Tuning a nanobody against a bacterial DUF1093 domain

The surface covered by this nanobody was made mostly of beta strands, with aromatic and aliphatic side chains at its center and lysines and short polar loops around them. It belongs to a bacterial DUF1093 domain-containing protein, of which the sequence below may be a single domain. All structures and binding effects described here came from computation, with nothing measured at the bench.

Target: MAYSYTNSKGNTYYLHKKDTQLKNGRTQTIYFFAKTVRDDDSLDSVPAGYQVSESKNGLPVLKKAAG

Starting nanobody: QVQLVESGGGLVQAGGSLRLSCAVSGRTFSVKNVGWFRQAPGKEREFVATIWLSDDDTLYADSVKGRFTISRDTAKNMVFLQMNSLKIEDTALYYCAVNWFARVAVVDSADIYAYWGQGTQVTVSS

This is the structural model for those sequences.
Amino acid sequence: MAYSYTNSKGNTYYLHKKDTQLKNGRTQTIYFFAKTVRDDDSLDSVPAGYQVSESKNGLPVLKKAAG
Amino acid sequence: QVQLVESGGGLVQAGGSLRLSCAVSGRTFSVKNVGWFRQAPGKEREFVATIWLSDDDTLYADSVKGRFTISRDTAKNMVFLQMNSLKIEDTALYYCAVNWFARVAVVDSADIYAYWGQGTQVTVSS
Repeated sequence: MAYSYTNSKGNTYYLHKKDTQLKNGRTQTIYFFAKTVRDDDSLDSVPAGYQVSESKNGLPVLKKAAG
Repeated sequence: QVQLVESGGGLVQAGGSLRLSCAVSGRTFSVKNVGWFRQAPGKEREFVATIWLSDDDTLYADSVKGRFTISRDTAKNMVFLQMNSLKIEDTALYYCAVNWFARVAVVDSADIYAYWGQGTQVTVSS
């Protein structure tokens, strides 16, 4: 079941993960929130070391946890 | 393809203000957000703030929220960081950087930024 976050404006987003190549050829894991679930890319939980926050306009983001 | 030039750094007393500028040039149509990072000697590079260019949405590190404001001038492809109520711990080399991945949730990680400026030094004295 995909992790969901409902922002302060009532919009629900689902967390996804995808590996992608950067311009330098390195593979980078990218996390993203989308309003629909893509089963192949969805995550059940927030990755360790991150917490969910919101941008000024309510976009969910992952921030590194305070350390 | 994209060039970034920071300016506006300098020496300032604690409690003072500085305004940093980031001039973004080249093939800028792919840029999704512009972020500011800083690195003090002996420390890891730290996220400061970002602005999304599509709607001017913003995000700030907790350590600077309420004191720093990120903004931009669309006509000039300039992004600004207004730094108020400066503290000694704000002393660092400040970098701007661009990310071109849409919908990236982790914007406070340096690893997702494709192009970086050379940095501008901010030094806060007591």

Numbering is sequential along each chain, with no antibody scheme applied. Target residues are always labeled as such, and all others belong to the nanobody. Each step was compared with the parent sequence, meaning the best design up to that point.

The first step combined L59V, D108T and Y115S. L59 in CDR2 had rested against target V61 and K63. In CDR3, D108 had touched target K63 and hydrogen-bonded to the target K64 backbone, while Y115 had no lasting contact. The set was predicted to be tolerated, with no gain, so the parent stayed. V59 met target S55 and V61, T108 bonded to the target L62 backbone, and W52 lost target S55, apparently an even trade.

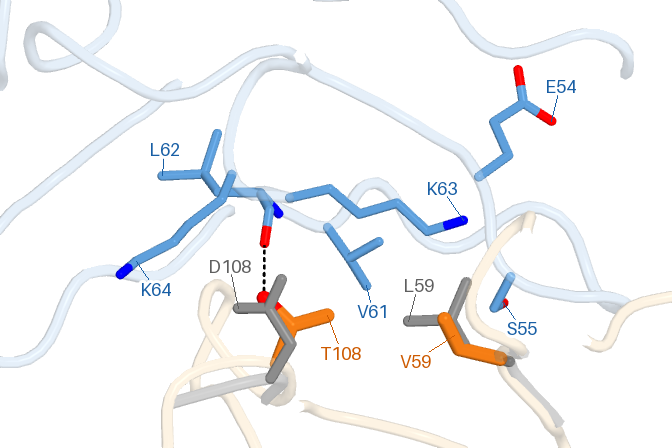
L59V and D108T near target V61, L62 and K63, with old side chains gray, new ones orange and target residues blue. The close-ups each come from a single predicted structure, whose polar contacts are dashed; the text counts only contacts that most of the models share.

Next came L59R, V104T and Y115G, replacing the same leucine, a CDR3 valine lying against target I30, and the unengaged tyrosine. This variant was a poorer predicted binder and could not be placed reliably on the target. An arginine beside target K63 might be repelled, and threonine suits an isoleucine neighbor less well than valine does.

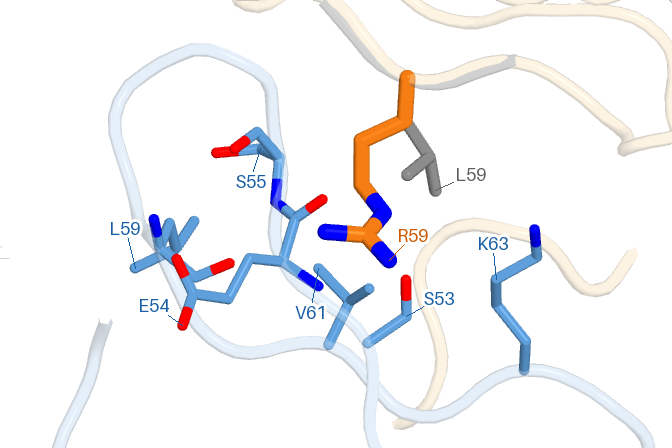
L59R laid onto the earlier pose, near target S55, V61 and K63.

D57N was paired with F101W. D57 in CDR2 had hydrogen-bonded to target S55 and the backbone of target K56 and N57, while F101 in CDR3 sat against target T20, L22 and I30. The pair was computed to be unfavorable, leaving no dependable binding geometry. Asparagine may accept those bonds less well than a carboxylate, or tryptophan may have been too bulky.

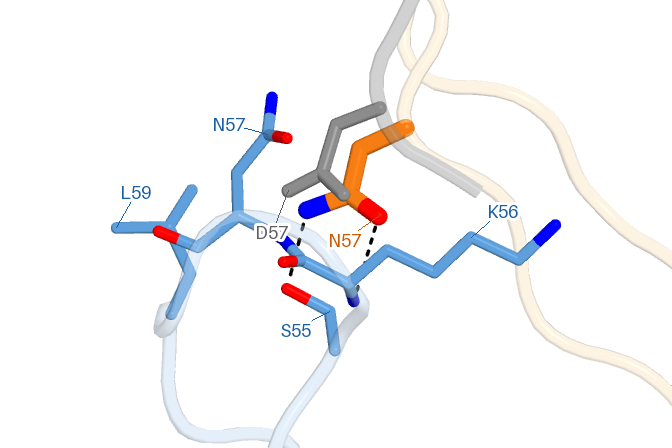
D57N beside target S55, K56 and N57.

W52S and D57S changed that aspartate together with the CDR2 tryptophan covering target S55, L59 and V61. They were predicted to destabilize the complex severely, and no trustworthy arrangement emerged. Two serines probably could not replace both a broad ring and a charged hydrogen-bond acceptor.

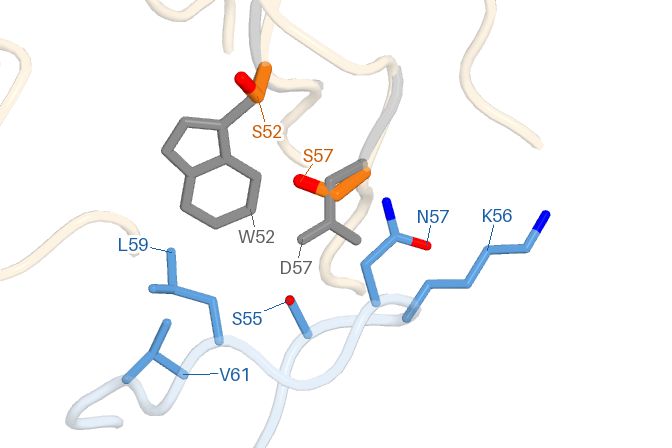
W52S and D57S laid onto the earlier pose, near target S55, K56, N57, L59 and V61.

W52Y and D108E altered the same tryptophan and the aspartate next to target K63 and K64. The computed effect was neutral, and neither was kept. Y52 touched only target L59, E108 stayed against target K63 without the backbone bond, and A105 lost target F32. A smaller aromatic ring seemed adequate at position 52.

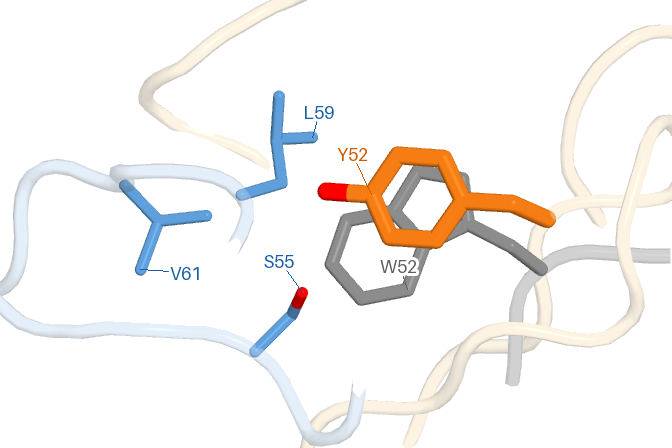
W52Y with target S55, L59 and V61.

D57N was then combined with A105G. A105 in CDR3 had formed backbone-to-backbone hydrogen bonds with target Y31 and L62, nestling against both and against target F32 and F33. The result was a much poorer predicted binder with an uncertain placement. Glycine removes the methyl group and may loosen this strand-like pairing, although D57N could also have been responsible.

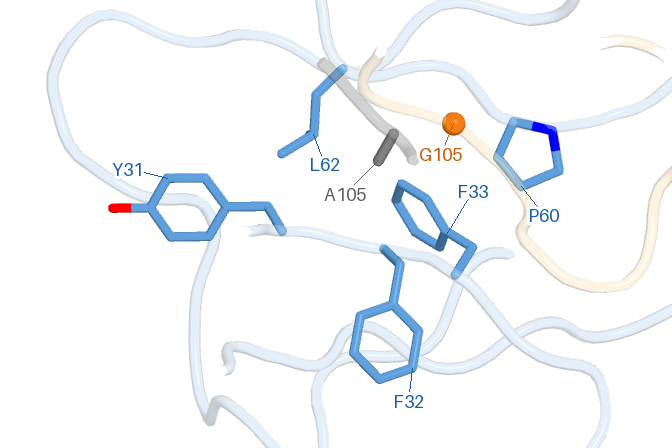
A105G among target Y31, F32, F33 and L62.

A102D, V106I and S109D all fell in CDR3. Of the old residues, only V106 had steady contacts, with target Y31, Y50 and L62. The trio was predicted to be tolerated but offered no advantage over the parent. I106 kept the same neighbors and neither aspartate engaged the target, so the interface hardly changed.

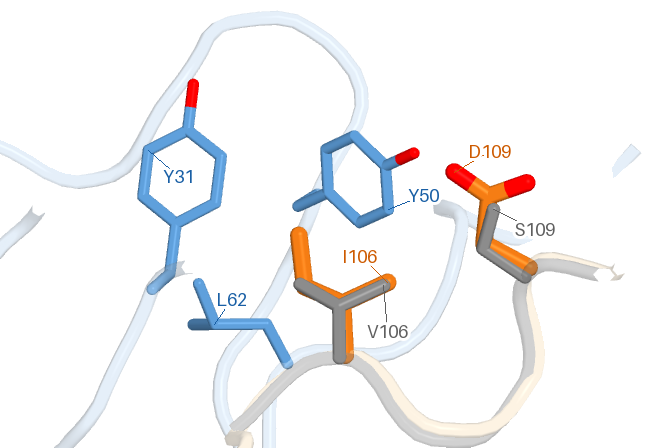
V106I and S109D with target Y31, Y50 and L62.

V106T, D108S and S109D revisited that valine, the aspartate by target K63 and K64, and the free serine. Together they were predicted to stabilize the complex, and this became the parent sequence. T106 retained the valine's neighbors, S108 only grazed the target, and D109 now lay against target Y50 and hydrogen-bonded to it. A105 gained target V61, while V104 loosened from target I30. Since S109D had made no contact in the previous step, the changes at 106 and 108 may have let it reach the tyrosine.

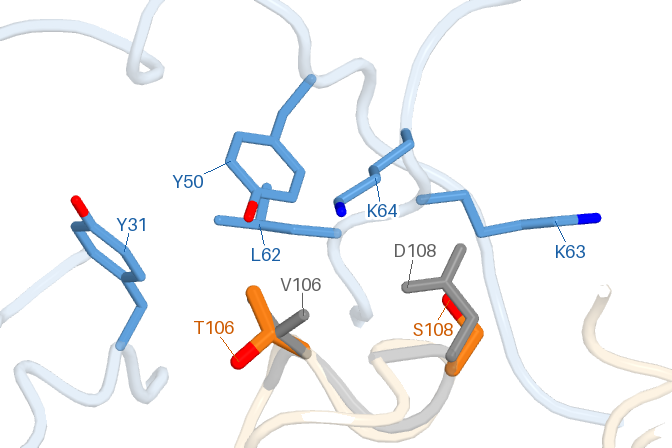
V106T and D108S near target Y31, Y50, L62 and K63.

On this new parent, D57T, R103H and V104L replaced the hydrogen-bonding aspartate and two CDR3 residues that skimmed the strand around target Y31 and F32. They were predicted to be highly damaging, with no reliable docking. Losing the carboxylate was a plausible cause, though not an isolated one.

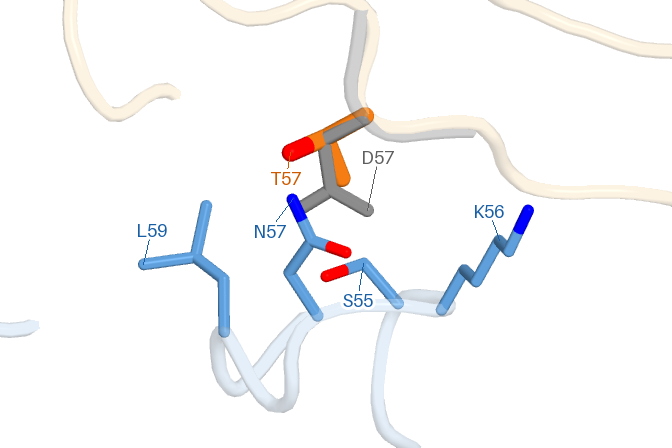
D57T laid onto the earlier pose, beside target S55, K56 and N57.

T58Q, D109R and Y115N followed. The T58 backbone in CDR2 had paired with that of target K56, D109 held target Y50, and Y115 brushed target K23. The combination was computed to be strongly unfavorable, and its position was unresolved. Arginine at 109 may have disrupted the tyrosine bond while bringing positive charge toward target K64.

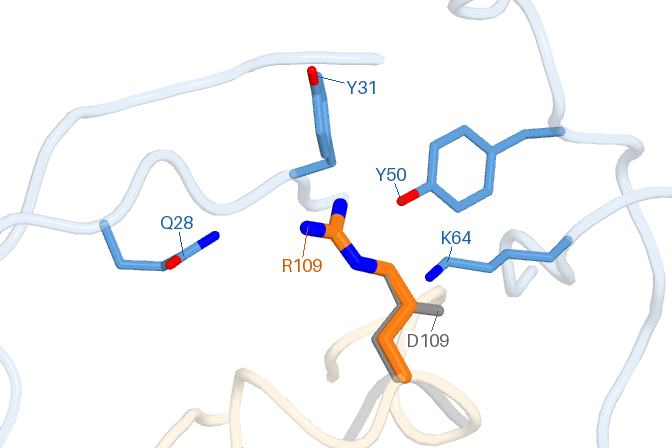
D109R laid onto the earlier pose, near target Y31, Y50 and K64.

A105E, D109S and A114N changed the alanine between target Y31 and L62, the partner of target Y50, and a residue just reaching target K23. A large destabilization was predicted, without a credible model of the complex. Glutamate at 105 would probably force a charge into a tight, nonpolar site.

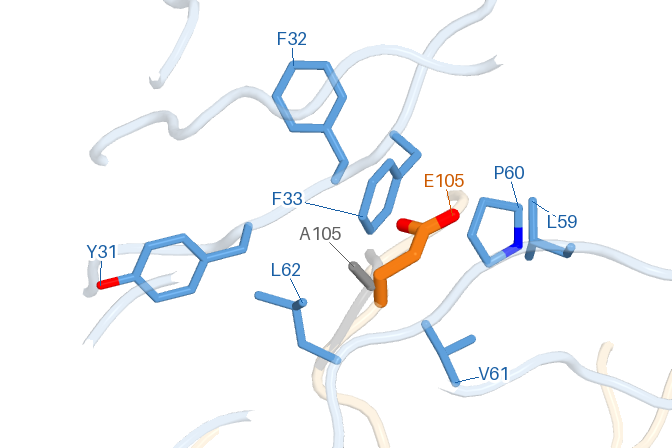
A105E among target Y31, F32, F33, V61 and L62.

D57V and F101Y altered the aspartate at the target S55 to N57 turn and the ring against target T20, L22 and I30. This was a far poorer predicted binder, again with no settled placement. Valine cannot make side-chain hydrogen bonds, so the added hydroxyl at 101 need not have been at fault.

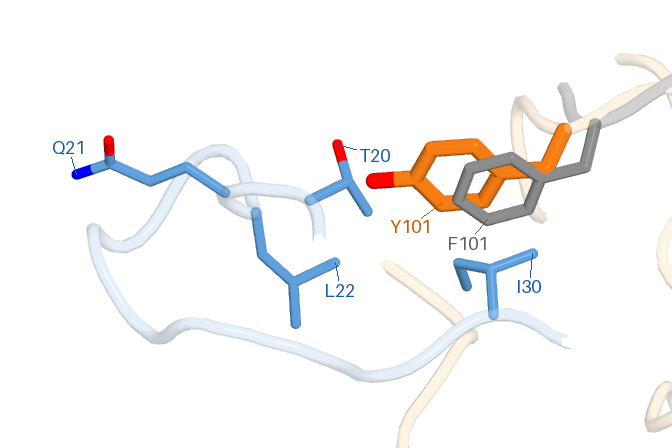
F101Y beside target T20, L22 and I30.

The next step made L59F, R103Y and D111E. In this parent L59 touched only target V61, R103 skimmed target Y31 through A34, and the D111 backbone in CDR3 bonded to target R26. The set was predicted to be advantageous and was carried forward. F59 spread across target S53, E54, V61 and K63, whereas Y103 and E111 made only glancing contacts. V104 regained target I30, and A105 lost some nonpolar contact. The ring's wider coverage looked the likeliest source of the gain.

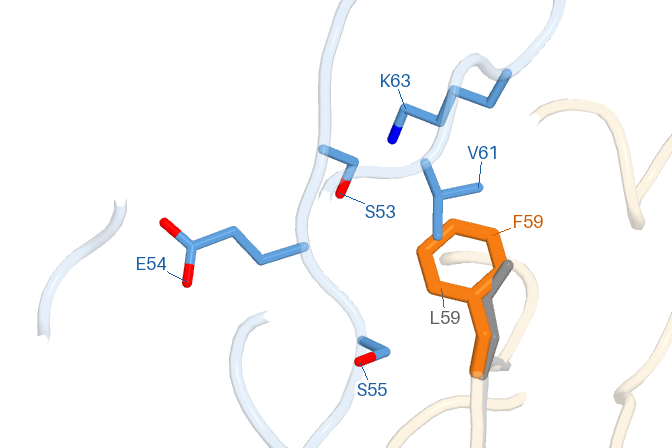
L59F with target S53, E54, V61 and K63.

F59L, V104I and I112L exchanged that ring, the valine on target I30, and a CDR3 isoleucine grazing target Q28. They were computed to be unfavorable. L59 reached only target V61, I104 kept target I30, and L112 settled against target Q28. Regained contacts at Y60 and A105 did not compensate, which supported the value of phenylalanine at 59.

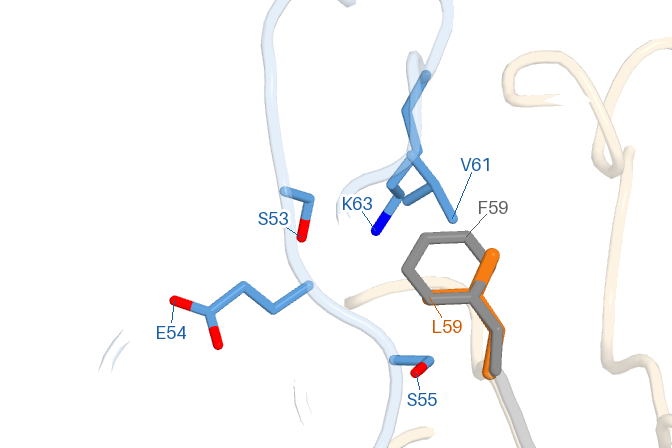
F59L with target S53, E54, V61 and K63.

D57G, V104F and A105V replaced the aspartate at the target's turn, the valine on target I30, and the alanine paired with target Y31 and L62. The prediction was very damaging, and no binding mode could be trusted. Larger side chains may have crowded the backbone pairing, on top of the lost aspartate bonds.

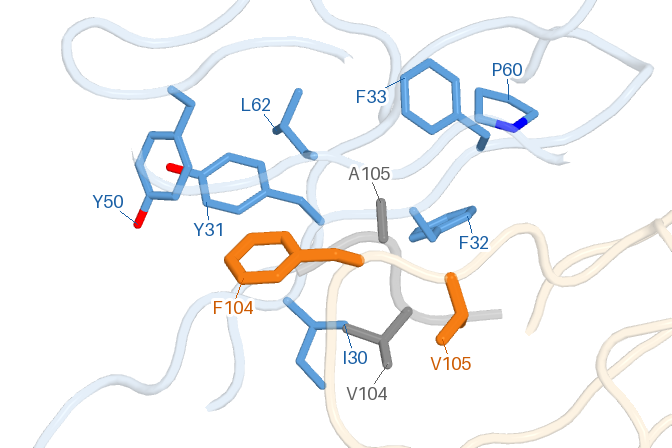
V104F and A105V near target I30, Y31, F33 and L62.

D57G, F101L and A105G changed the same aspartate and alanine, plus the ring beside target L22. These were predicted to destabilize the complex greatly, leaving its geometry undetermined. Each removed atoms from a well-engaged position, so the blame could not be divided.

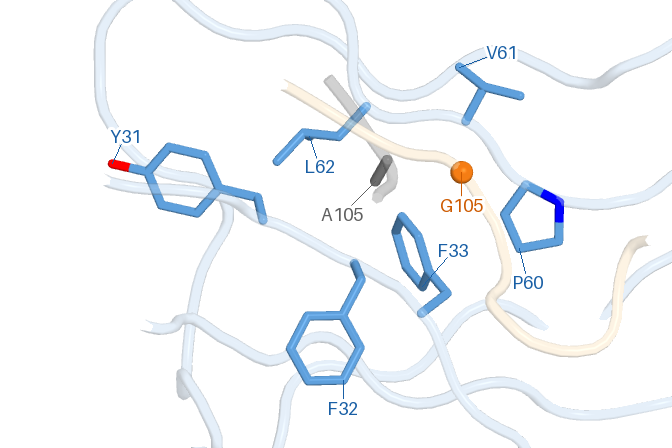
A105G among target Y31, F33, V61 and L62.

D109S and E111D came next. D109 had been bonded to target Y50 and now also touched target K64, while E111 lightly met target R26 and Q28. The variant was a poorer predicted binder. S109 made no steady contact, and neither a backbone bond from D111 to target Q28 nor Y103 resting on target F32 made up for it. This pointed to the acidic group at 109 as useful.

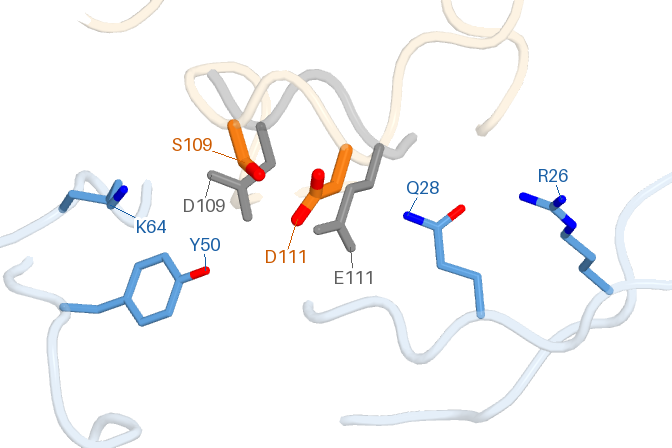
D109S and E111D with target R26, Q28, Y50 and K64.

D55S, Y103R and D109E changed a CDR2 residue grazing target N57, the tyrosine skimming target Y31 to F33, and the aspartate on target Y50. They were predicted to be tolerated, leaving the parent in place. E109 traded the hydrogen bond for a salt bridge with target K64, and S55 stayed peripheral. R103 lay on target F32, close to the like-charged target R38, and W52 lost target V61. Gains and losses seemed to cancel.

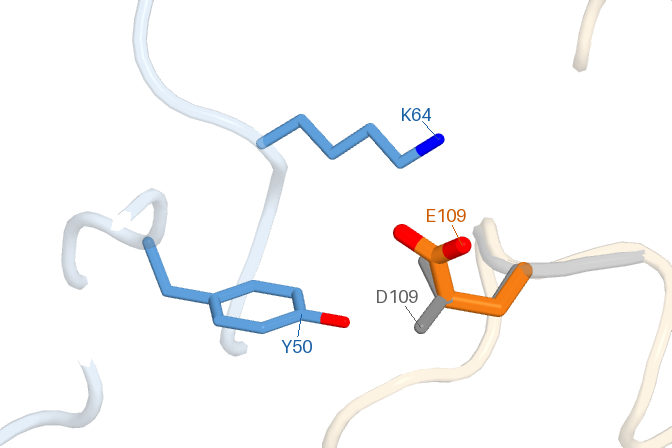
D109E with target Y50 and K64.

W100L was combined with Y103R. W100 in CDR3 had touched target K23 at the start but no longer had a steady partner, and Y103 still only skimmed the target. The pair was computed to be favorable and became the parent sequence. L100 made no steady contact, while R103, again near target R38, and A105 both met target F32. Since Y103R had also appeared in a neutral step, W100L may have helped, but the contacts did not explain how.

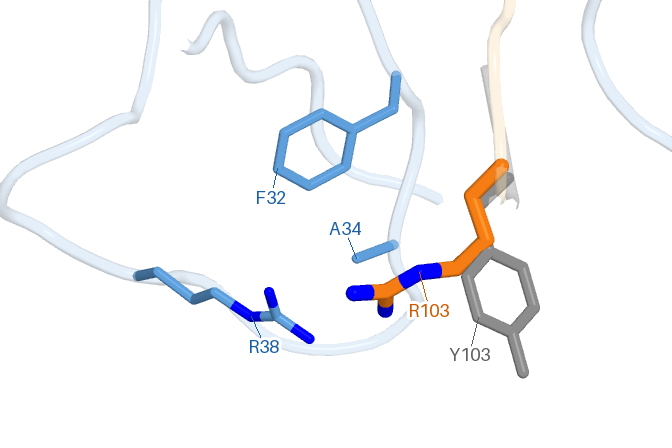
Y103R with target F32, A34 and R38.

That design was the best overall and a far better predicted binder than the start, with a confidently modelled interface. It carried L59F, W100L, V106T, D108S, S109D and D111E, with position 103 back at arginine.

Final nanobody: QVQLVESGGGLVQAGGSLRLSCAVSGRTFSVKNVGWFRQAPGKEREFVATIWLSDDDTFYADSVKGRFTISRDTAKNMVFLQMNSLKIEDTALYYCAVNLFARVATVSDAEIYAYWGQGTQVTVSS

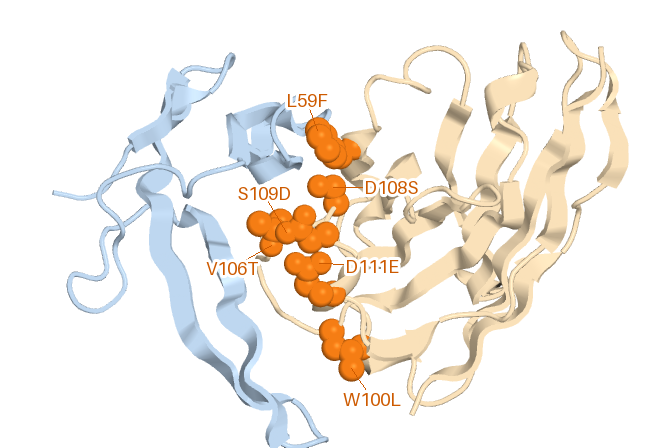
The final complex, with the target pale blue, the nanobody pale orange and side chains that differ from the start as orange spheres.

For this target, the predictions favored a CDR3 whose backbone paired with target Y31 and L62 through a small alanine at 105. Around it they favored phenylalanine at 101 against target T20, L22 and I30, valine at 104, a beta-branched residue at 106, and an acidic side chain at 109 reaching target Y50. In CDR2 they favored aspartate at 57 for the target S55 to N57 turn, an aromatic ring at 52, and phenylalanine at 59 over target S53, E54 and V61. The T58 backbone bond to target K56 and a salt bridge from framework D62 to target K63 completed the interface, while positions 103 and 108 were more permissive.

The predictions argued against replacing D57, F101 or A105, and against arginine at 59 or 109, near the target's lysines. Every variant with such a change fared worse, though always alongside other substitutions, so these cautions were inferred from a pattern and never tested singly.